# Substitutions in a minibinder against FliT

The target is the flagellar protein FliT from Dissulfurirhabdus thermomarina. Its site is mostly helical, mixing leucines, methionines and phenylalanines with many arginines and an acidic loop. The starting binder had 77 residues and two helices. All structures and outcomes here were computed, and none was measured.

Target sequence: MKALHALAEEIRGACRRLRDLSASFPGDRLPEDAALASFREFRRRLFLRLRDLLDRQAEVIGGLGDIPDGCLAPVLSAEMAALREVLDAEAVLRSRMREMGEALRSEMGRLRRGRRGLNGYRRAPSPAARFFEDAV

Starting binder: MAVRKRSASFRRLLAKLDKVVKLLMKKSKSKGEKKLVREWNDLAKEIVKVFMDYDDDFDDLSVNERLRKYLREDREE

Folding the sequences together gives this model.
């Protein structure tokens, strides 16, 4: 049981780091390429660590003998709350990324029309421009 | 197929989670604990799916941002 509690604590820690990383993704500006790549790499490393912890937890559980009534519930309940927080944060992240992708594609459409015809070119702010550091 | 090899460890975890949940269901003595074990397993599997499902979203965003920068720089000339 001590090993199972320690693993659940490590899993909760990894989940909180993932949640905090996902929540740190800007909602109003697309990060620079280097920052986006760094964010993606940190997220990947945290998920790989979580995979390893869950794999080890499964091995510990599989090697258990009899478990006293009520001993498993506190361990799993605390871990489940942390897992739910990750899923919620990841859903928000996915929504933000898709919104940014749509805004980016809209901005590219305006740039292409301006380039092709030049008649439509304007340096006015747009909702998509707020996702880019350069308004223009 | 190199992308498929990276996901193999996650698929192995999914299979191991299936085995563990069956073991815990046999050992659990109450319907409340059995429900908890199933919910735990579903959450753990969903975590794996989240990582596997939207790595492509990052690729899409990066490619389109590079194209947008190219188009903008071309116009600044």
């Amino acid at each position: 049981m001590k090993a199972l509690h320690a693993l659940a604590e490590e899993i909760r820690g990894a989940c909180r780091r993932l949640r905090d990383l996902s929540a740190s993704f800007p909602g109003d500006r697309l990060p620079e390429d280097a920052a986006l790549a760094s964010f993606r790499e940190f997220r990947r490393r945290l998920f790989l660590r979580l995979r390893d912890l869950l794999d080890r937890q499964a091995e510990v559980i599989g090697g258990l003998g009899d478990i006293p009534d009520g001993c498993l519930a506190p361990v799993l309940s605390a871990e489940m709350a942390a897992l739910r927080e990750v899923l919620d944060a990841e859903a928000v992240l996915r929504s933000r990324m898709r919104e940014m992708g749509e805004a980016l594609r809209s901005e590219m459409g305006r740039l292409r029309r301006g380039r092709r015809g030049l008649n439509g070119y304007r340096r006015a702010p747009s909702p998509a421009a707020r996702f880019f550091e350069d308004a223009v | 197929m190199a992308v498929r090899k990276r996901s193999a460890s996650f698929r192995r975890l999914l299979a191991k989670l299936d085995k563990v949940v069956k073991l815990l269901m046999k050992k659990s003595k109450s319907k409340g604990e059995k429900k908890l074990v199933r919910e735990w397993n579903d959450l753990a599997k969903e975590i794996v799916k989240v990582f596997m499902d939207y790595d492509d979203d990052f690729d899409d965003l990066s490619v389109n941002e590079r194209l947008r920068k190219y188009l903008r720089e071309d116009r600044e000339e």

Each design was made from, and compared with, the best one so far, called the template. Residues belong to the binder unless marked as the target's.

## L13F, W40R, Y54A and D57Y

These substitutions were predicted to strengthen binding. In the second helix, W40 had rested against target I61, L76 and M80. R40 kept M80, formed a salt bridge with target E79 and hydrogen-bonded to target Q57, plausibly suiting a partly polar patch. Y57 lay along target R94, M97 and R98, which the aspartate had only grazed. A54 lost the hydrogen bond to target E90, and F13 held only target R51. No single substitution can take the credit, and all four entered the template.

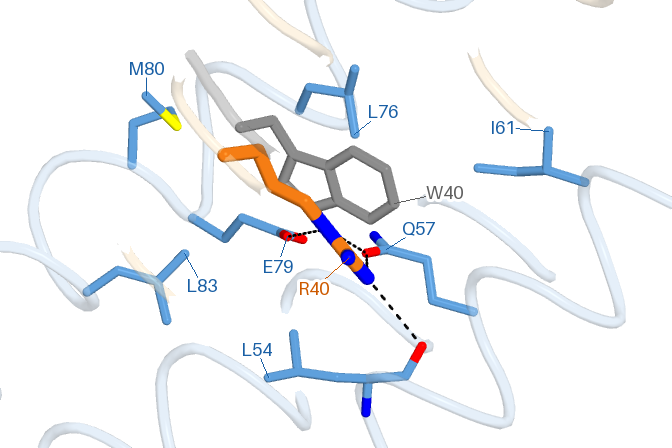
W40R near target Q57, E79 and M80, with the old side chain gray, the new one orange and target residues blue. Each close-up shows one of several predicted models, with close polar atoms joined by dashes; the description keeps to bonds found in a majority of the models.

## L43E, D59S, R72K and E77F

This variant showed far poorer predicted binding. E43 paired with target R84 but lost the leucine's contact with target M80, and a charge may be costly on that greasy surface. S59 and K72 gave up salt bridges to target R40 and E107, respectively. F77 made no lasting contact.

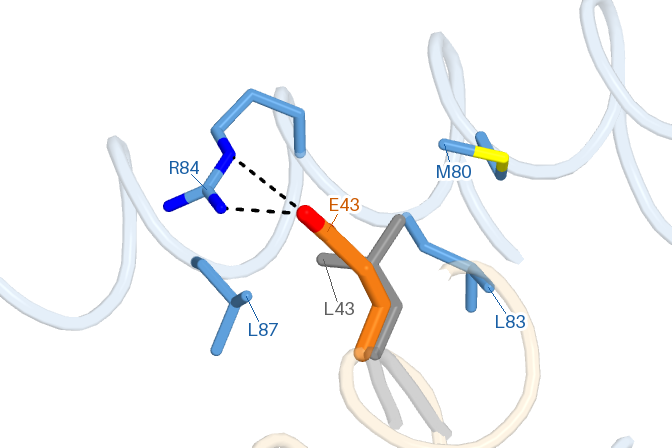
L43E beside target M80, L83, R84 and L87.

## D53P, L61F, N64S and L67K

Of the two, the template was by far the better predicted binder. P53 lost the salt bridge to target R94 and, lacking a backbone NH, probably disturbed the second helix. F61 reached further, to target L36 and L104, while S64 drew back from target L104 and M108. K67 put a charge beside that methionine.

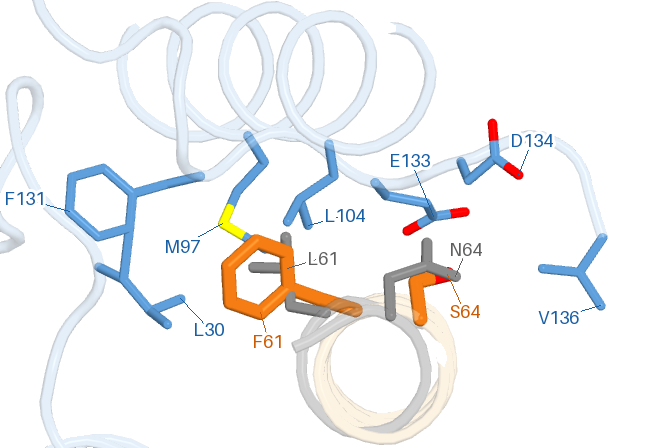
L61F and N64S with target residues including L30, M97 and L104.

## V20N, E33R, I47L and F58L

Swapping these in left a weaker predicted binder. E33 had hydrogen-bonded to the target backbone from G70 to A73, where a carboxylate could cap the start of a helix. R33 turned instead to target G65, I67 and D69. N20 placed a polar group against target A58, L47 traded target L83 for F47, and L58 lost target L36 and R43.

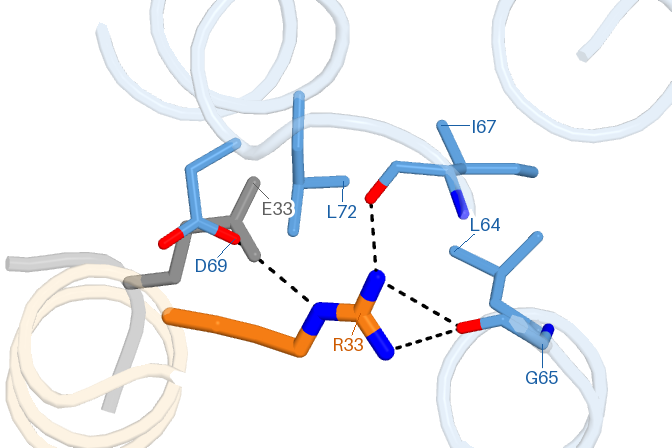
E33R near target G65, I67 and D69, with the old binder laid onto the new pose.

## E33I, L36Q, I47L and F58L

This set was predicted to leave binding about unchanged. I33 replaced the backbone hydrogen bonds with nonpolar contact at target L72 and A73, while Q36 bonded to the A73 backbone, perhaps compensating. Since I47L and F58L recurred here, V20N or E33R more likely caused the previous decline. The template was kept.

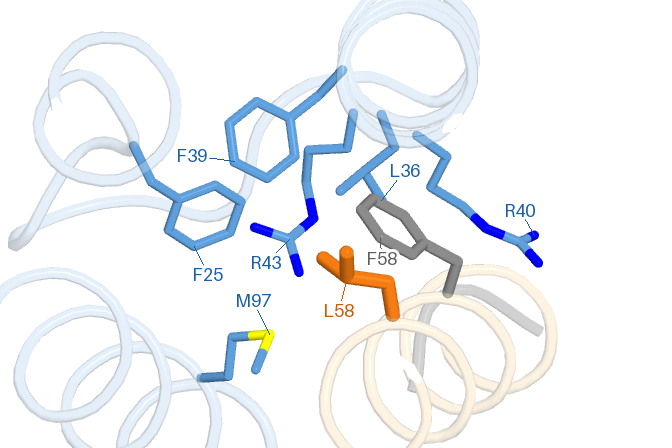
F58L among target F25, L36, F39, R40, R43 and M97.

## K27N, R40L, L43Y and A54D

The variant showed much poorer computed binding. K27, in the first helix, had lain across target I61, G62 and I67 and bonded to the L64 backbone; asparagine reached none of them. L40 lost the links to target Q57 and E79. Y43 added a hydrogen bond to target R84, and D54 paired with target R43 and R94 but sat near target E90. These additions did not make up the deficit.

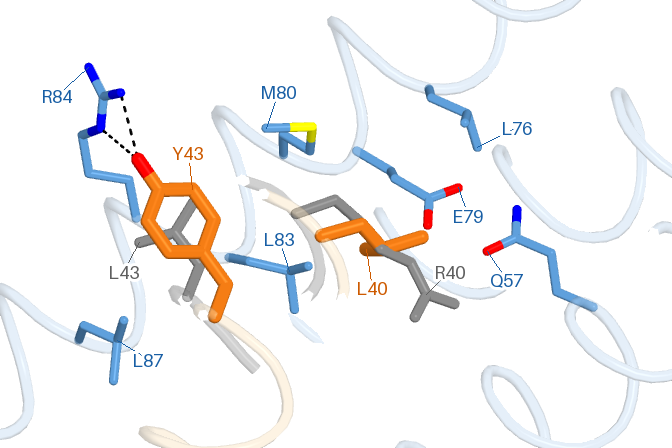
L43Y and R40L with target Q57, E79, M80 and R84.

## F10L, K29N, V37W and F51Q

The template was the better predicted binder of the pair. L10 left target F47 for R51, and Q51 lost its contacts with target R43, so both aromatic rings beside target F47 were gone, a plausible cost. In the loop, N29 lost the salt bridge to target D66. W37 gained contact with target I61 and L72.

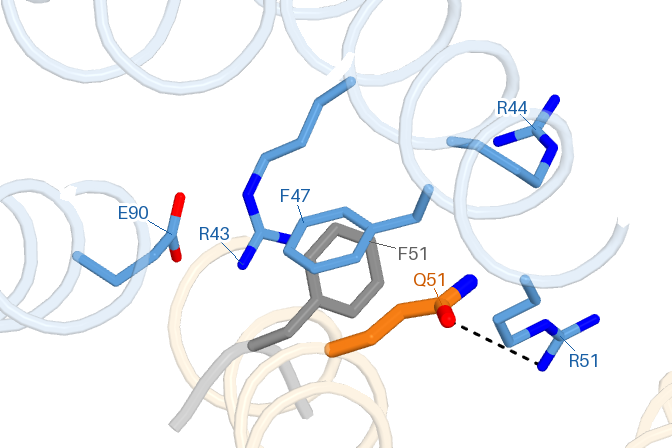
F51Q near target R43, R44 and F47.

## F13M, D53G, D55Y and Y57Q

Introducing these left an about equally good predicted binder, so the template stayed. G53 gave up its salt bridge to target R94, and Y55 those to target R40 and R43, suggesting they were dispensable. Q57 kept target M97 and bonded to the R94 backbone, while M13 added target F47. Tolerance of G53 hints that the earlier proline design suffered from more than a lost charge.

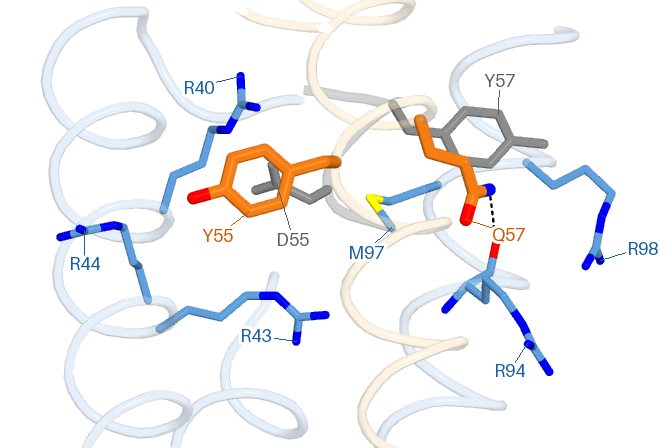
Y57Q and D55Y with target R40, R43, R94 and M97.

## L23M, K27S, E39D and L71F

These were predicted to weaken binding. Like asparagine before it, S27 seemed too short to reach the target's L64 loop. M23 loosened from target G62, and D39 still only brushed target M80. Near the end of the second helix, F71 added target R112 to M108 and L111.

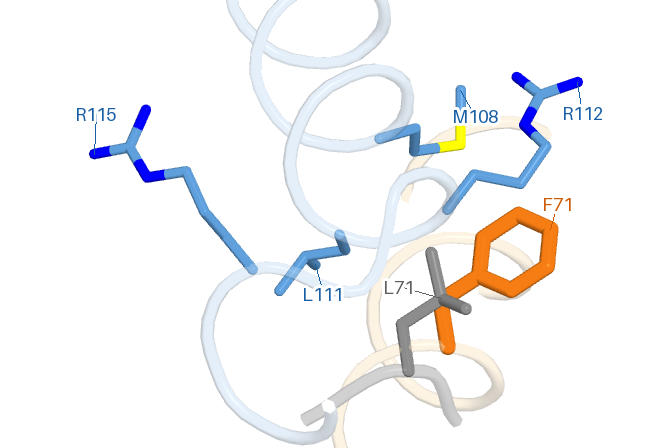
L71F against target M108, L111, R112 and R115.

## S9E, L23I, I47L and E73G

This variant showed better predicted binding. In the first helix, E9 exchanged a hydrogen bond to target R51 for a salt bridge with target R44, a sensible match for this basic surface. I23 shifted from target G62 to A58, and L47 met target F47, V86 and L87. Position 73 stayed off the interface. I47L had brought no overall gain in earlier combinations, so its share is uncertain. All four were carried into the new template.

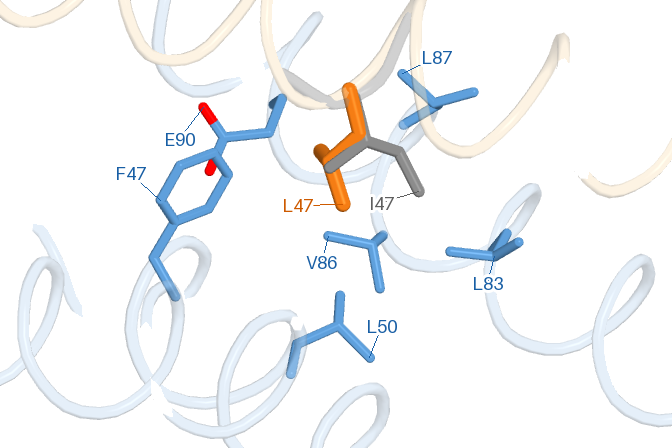
I47L among target F47, L83, V86 and L87.

## R6A, F58L, N64R and E76D

Neither this variant nor the template was the clearly better predicted binder, and the template remained. A6 removed a positive charge near target R40, while R64 introduced one near target R105 and bonded to the G101 backbone. L58 kept target F25, F39 and M97, again suggesting that leucine could serve there. D76 stayed clear of the target.

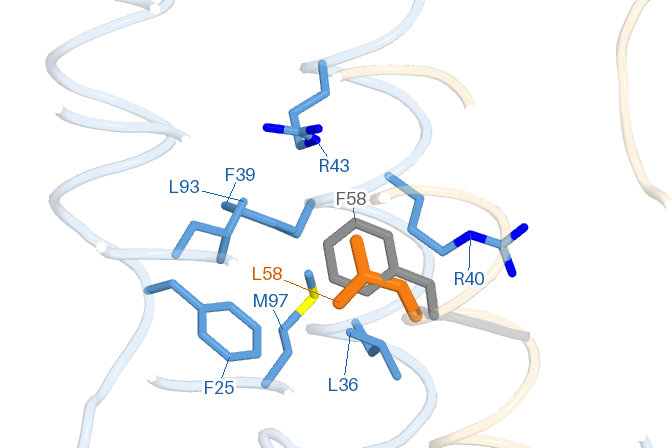
F58L beside target F25, F39, R40 and M97.

## L36Y, E39R, R40A and Y57D

Making these substitutions left a far weaker predicted binder. A40 kept target M80 but lost Q57, L76, E79 and L83; as with leucine, losing the polar links was a likely cost. D57 paired with target R94 but set a charge against target M97. Y36 kept the same neighbors, and R39 eased away from target M80.

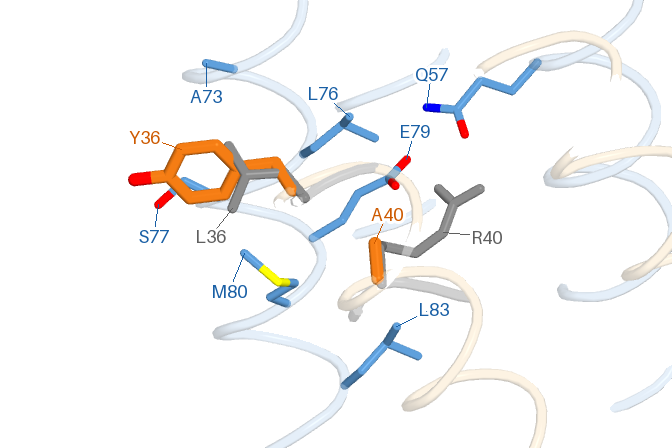
R40A and L36Y with target Q57, L76, E79 and M80.

## R6D, K29G, F51Y and D55Y

Binding was predicted to stay about the same, and the template was retained. D6 paired with target R44, while G29 and Y55 lost salt bridges to target D66 and R40, respectively. Y51 kept a ring against target R43 and F47, which may explain why this design fared better than the one carrying Q51.

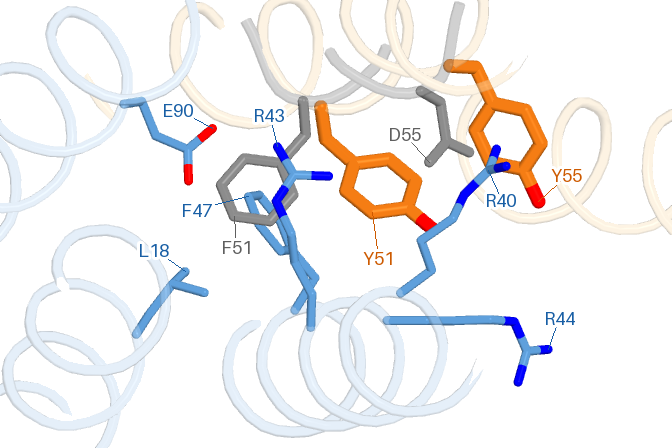
F51Y and D55Y near target R40, R43, R44 and F47.

## L17F, S28M, E39W and L71I

The variant showed far poorer modelled binding. I71 kept target L111 but lost M108 and R112, perhaps because its branched shape fitted less well. F17, M28 and W39 touched target L54, L72 and M80, respectively. The contacts do not readily explain so large a drop.

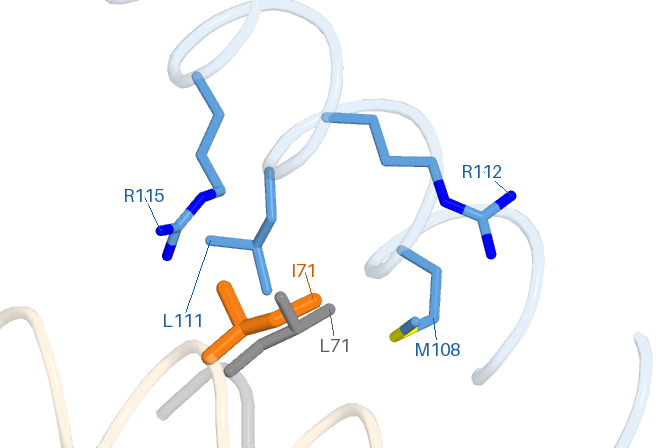
L71I beside target M108, L111, R112 and R115.

## M1Q, F13M, E46P and L71Y

The template was much the better predicted binder. P46 withdrew from target L87 and probably distorted the middle of the second helix. Y71 kept the leucine's contacts and added a backbone hydrogen bond to target R115. M13, tolerated earlier, lost target L54, and Q1 stayed off the interface.

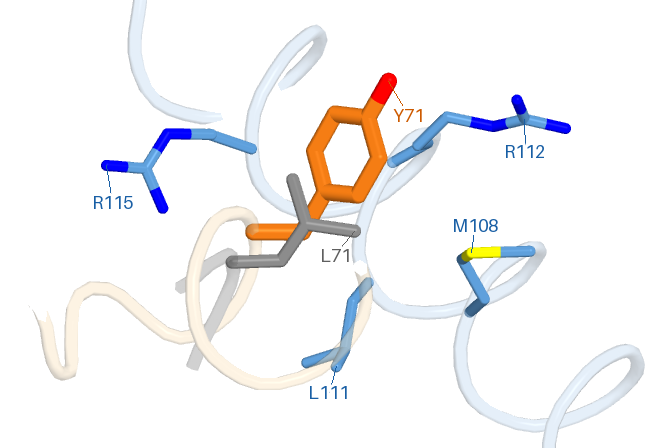
L71Y with target M108, L111, R112 and R115.

## F10W, S30D, L47Q and L61W

Swapping these in gave a much weaker predicted binder. Q47 put an amide among target L50, L83, V86 and L87, probably a poor trade despite a hydrogen bond to the L83 backbone. W10 left target F47, and D30 sat near the like charge of target D69. W61 spread toward target F25 and P31 but lost M100.

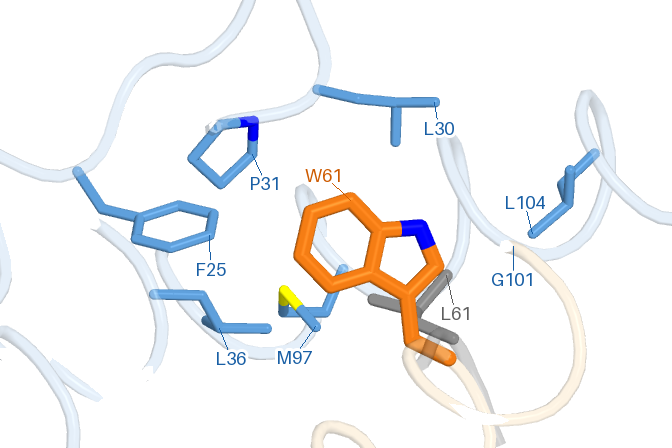
L61W among target F25, L30, P31 and M97.

## S30A, E33D, Y70V and R75I

These substitutions left predicted binding roughly unchanged and were not adopted. The shorter D33 bonded to the target backbone only at G70, again suggesting that the glutamate's network was not essential. A30 touched target D69, the V70 backbone bonded to target R115, and I75 made no lasting contact.

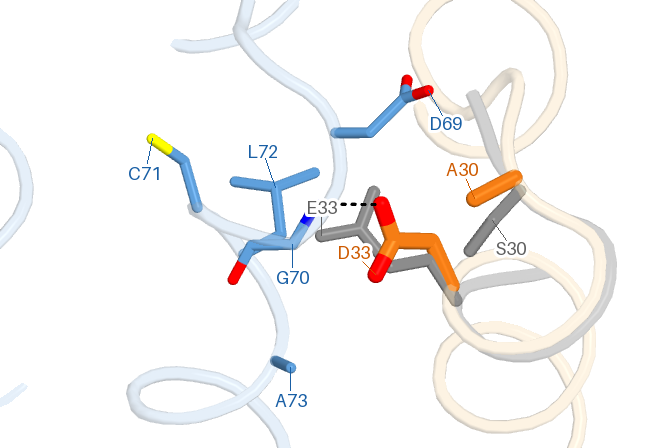
E33D and S30A near target D69, G70 and L72.

## The best design

The best design carried S9E, L13F, L23I, W40R, I47L, Y54A, D57Y and E73G. It was predicted to bind far better than the start, with a confidently modelled interface.

Final binder: MAVRKRSAEFRRFLAKLDKVVKILMKKSKSKGEKKLVRERNDLAKELVKVFMDADDYFDDLSVNERLRKYLRGDREE

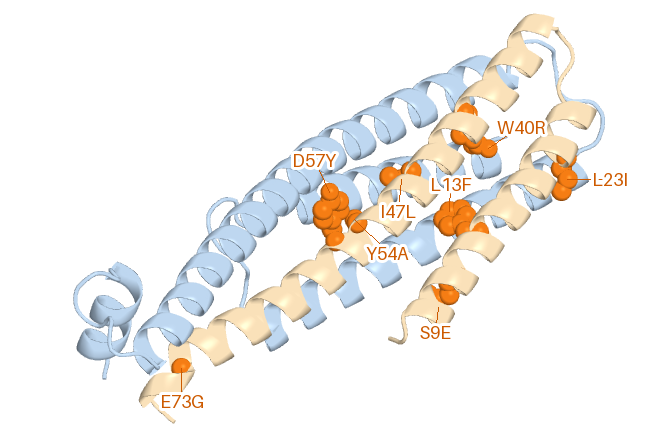
The final complex, with the target pale blue, the binder pale orange and side chains that differ from the start as orange spheres.

## What the predictions favor

Because substitutions came in groups, these preferences are inferences. The predictions favor an unbroken second helix with a nonpolar face: leucine at 43, leucine or isoleucine at 47, an aromatic ring at 51, phenylalanine or leucine at 58, and leucine at 61 and 71. Together these cover the target from M80 to L111, along with F47 and the L30 region.

They also favor long basic side chains at 40, reaching target Q57 and E79, and at 27, reaching the target's L64 backbone. Phenylalanine at 10 suits target F47, and glutamate at 9 may help by pairing with target R44. The salt bridges from 29, 53 and 55 appeared expendable.

The predictions argue against proline within the second helix, charged or polar residues at 43 and 47, shorter side chains at 27 and 40, and aromatic rings at 61 and 71. New contacts alone did not signal better predicted binding.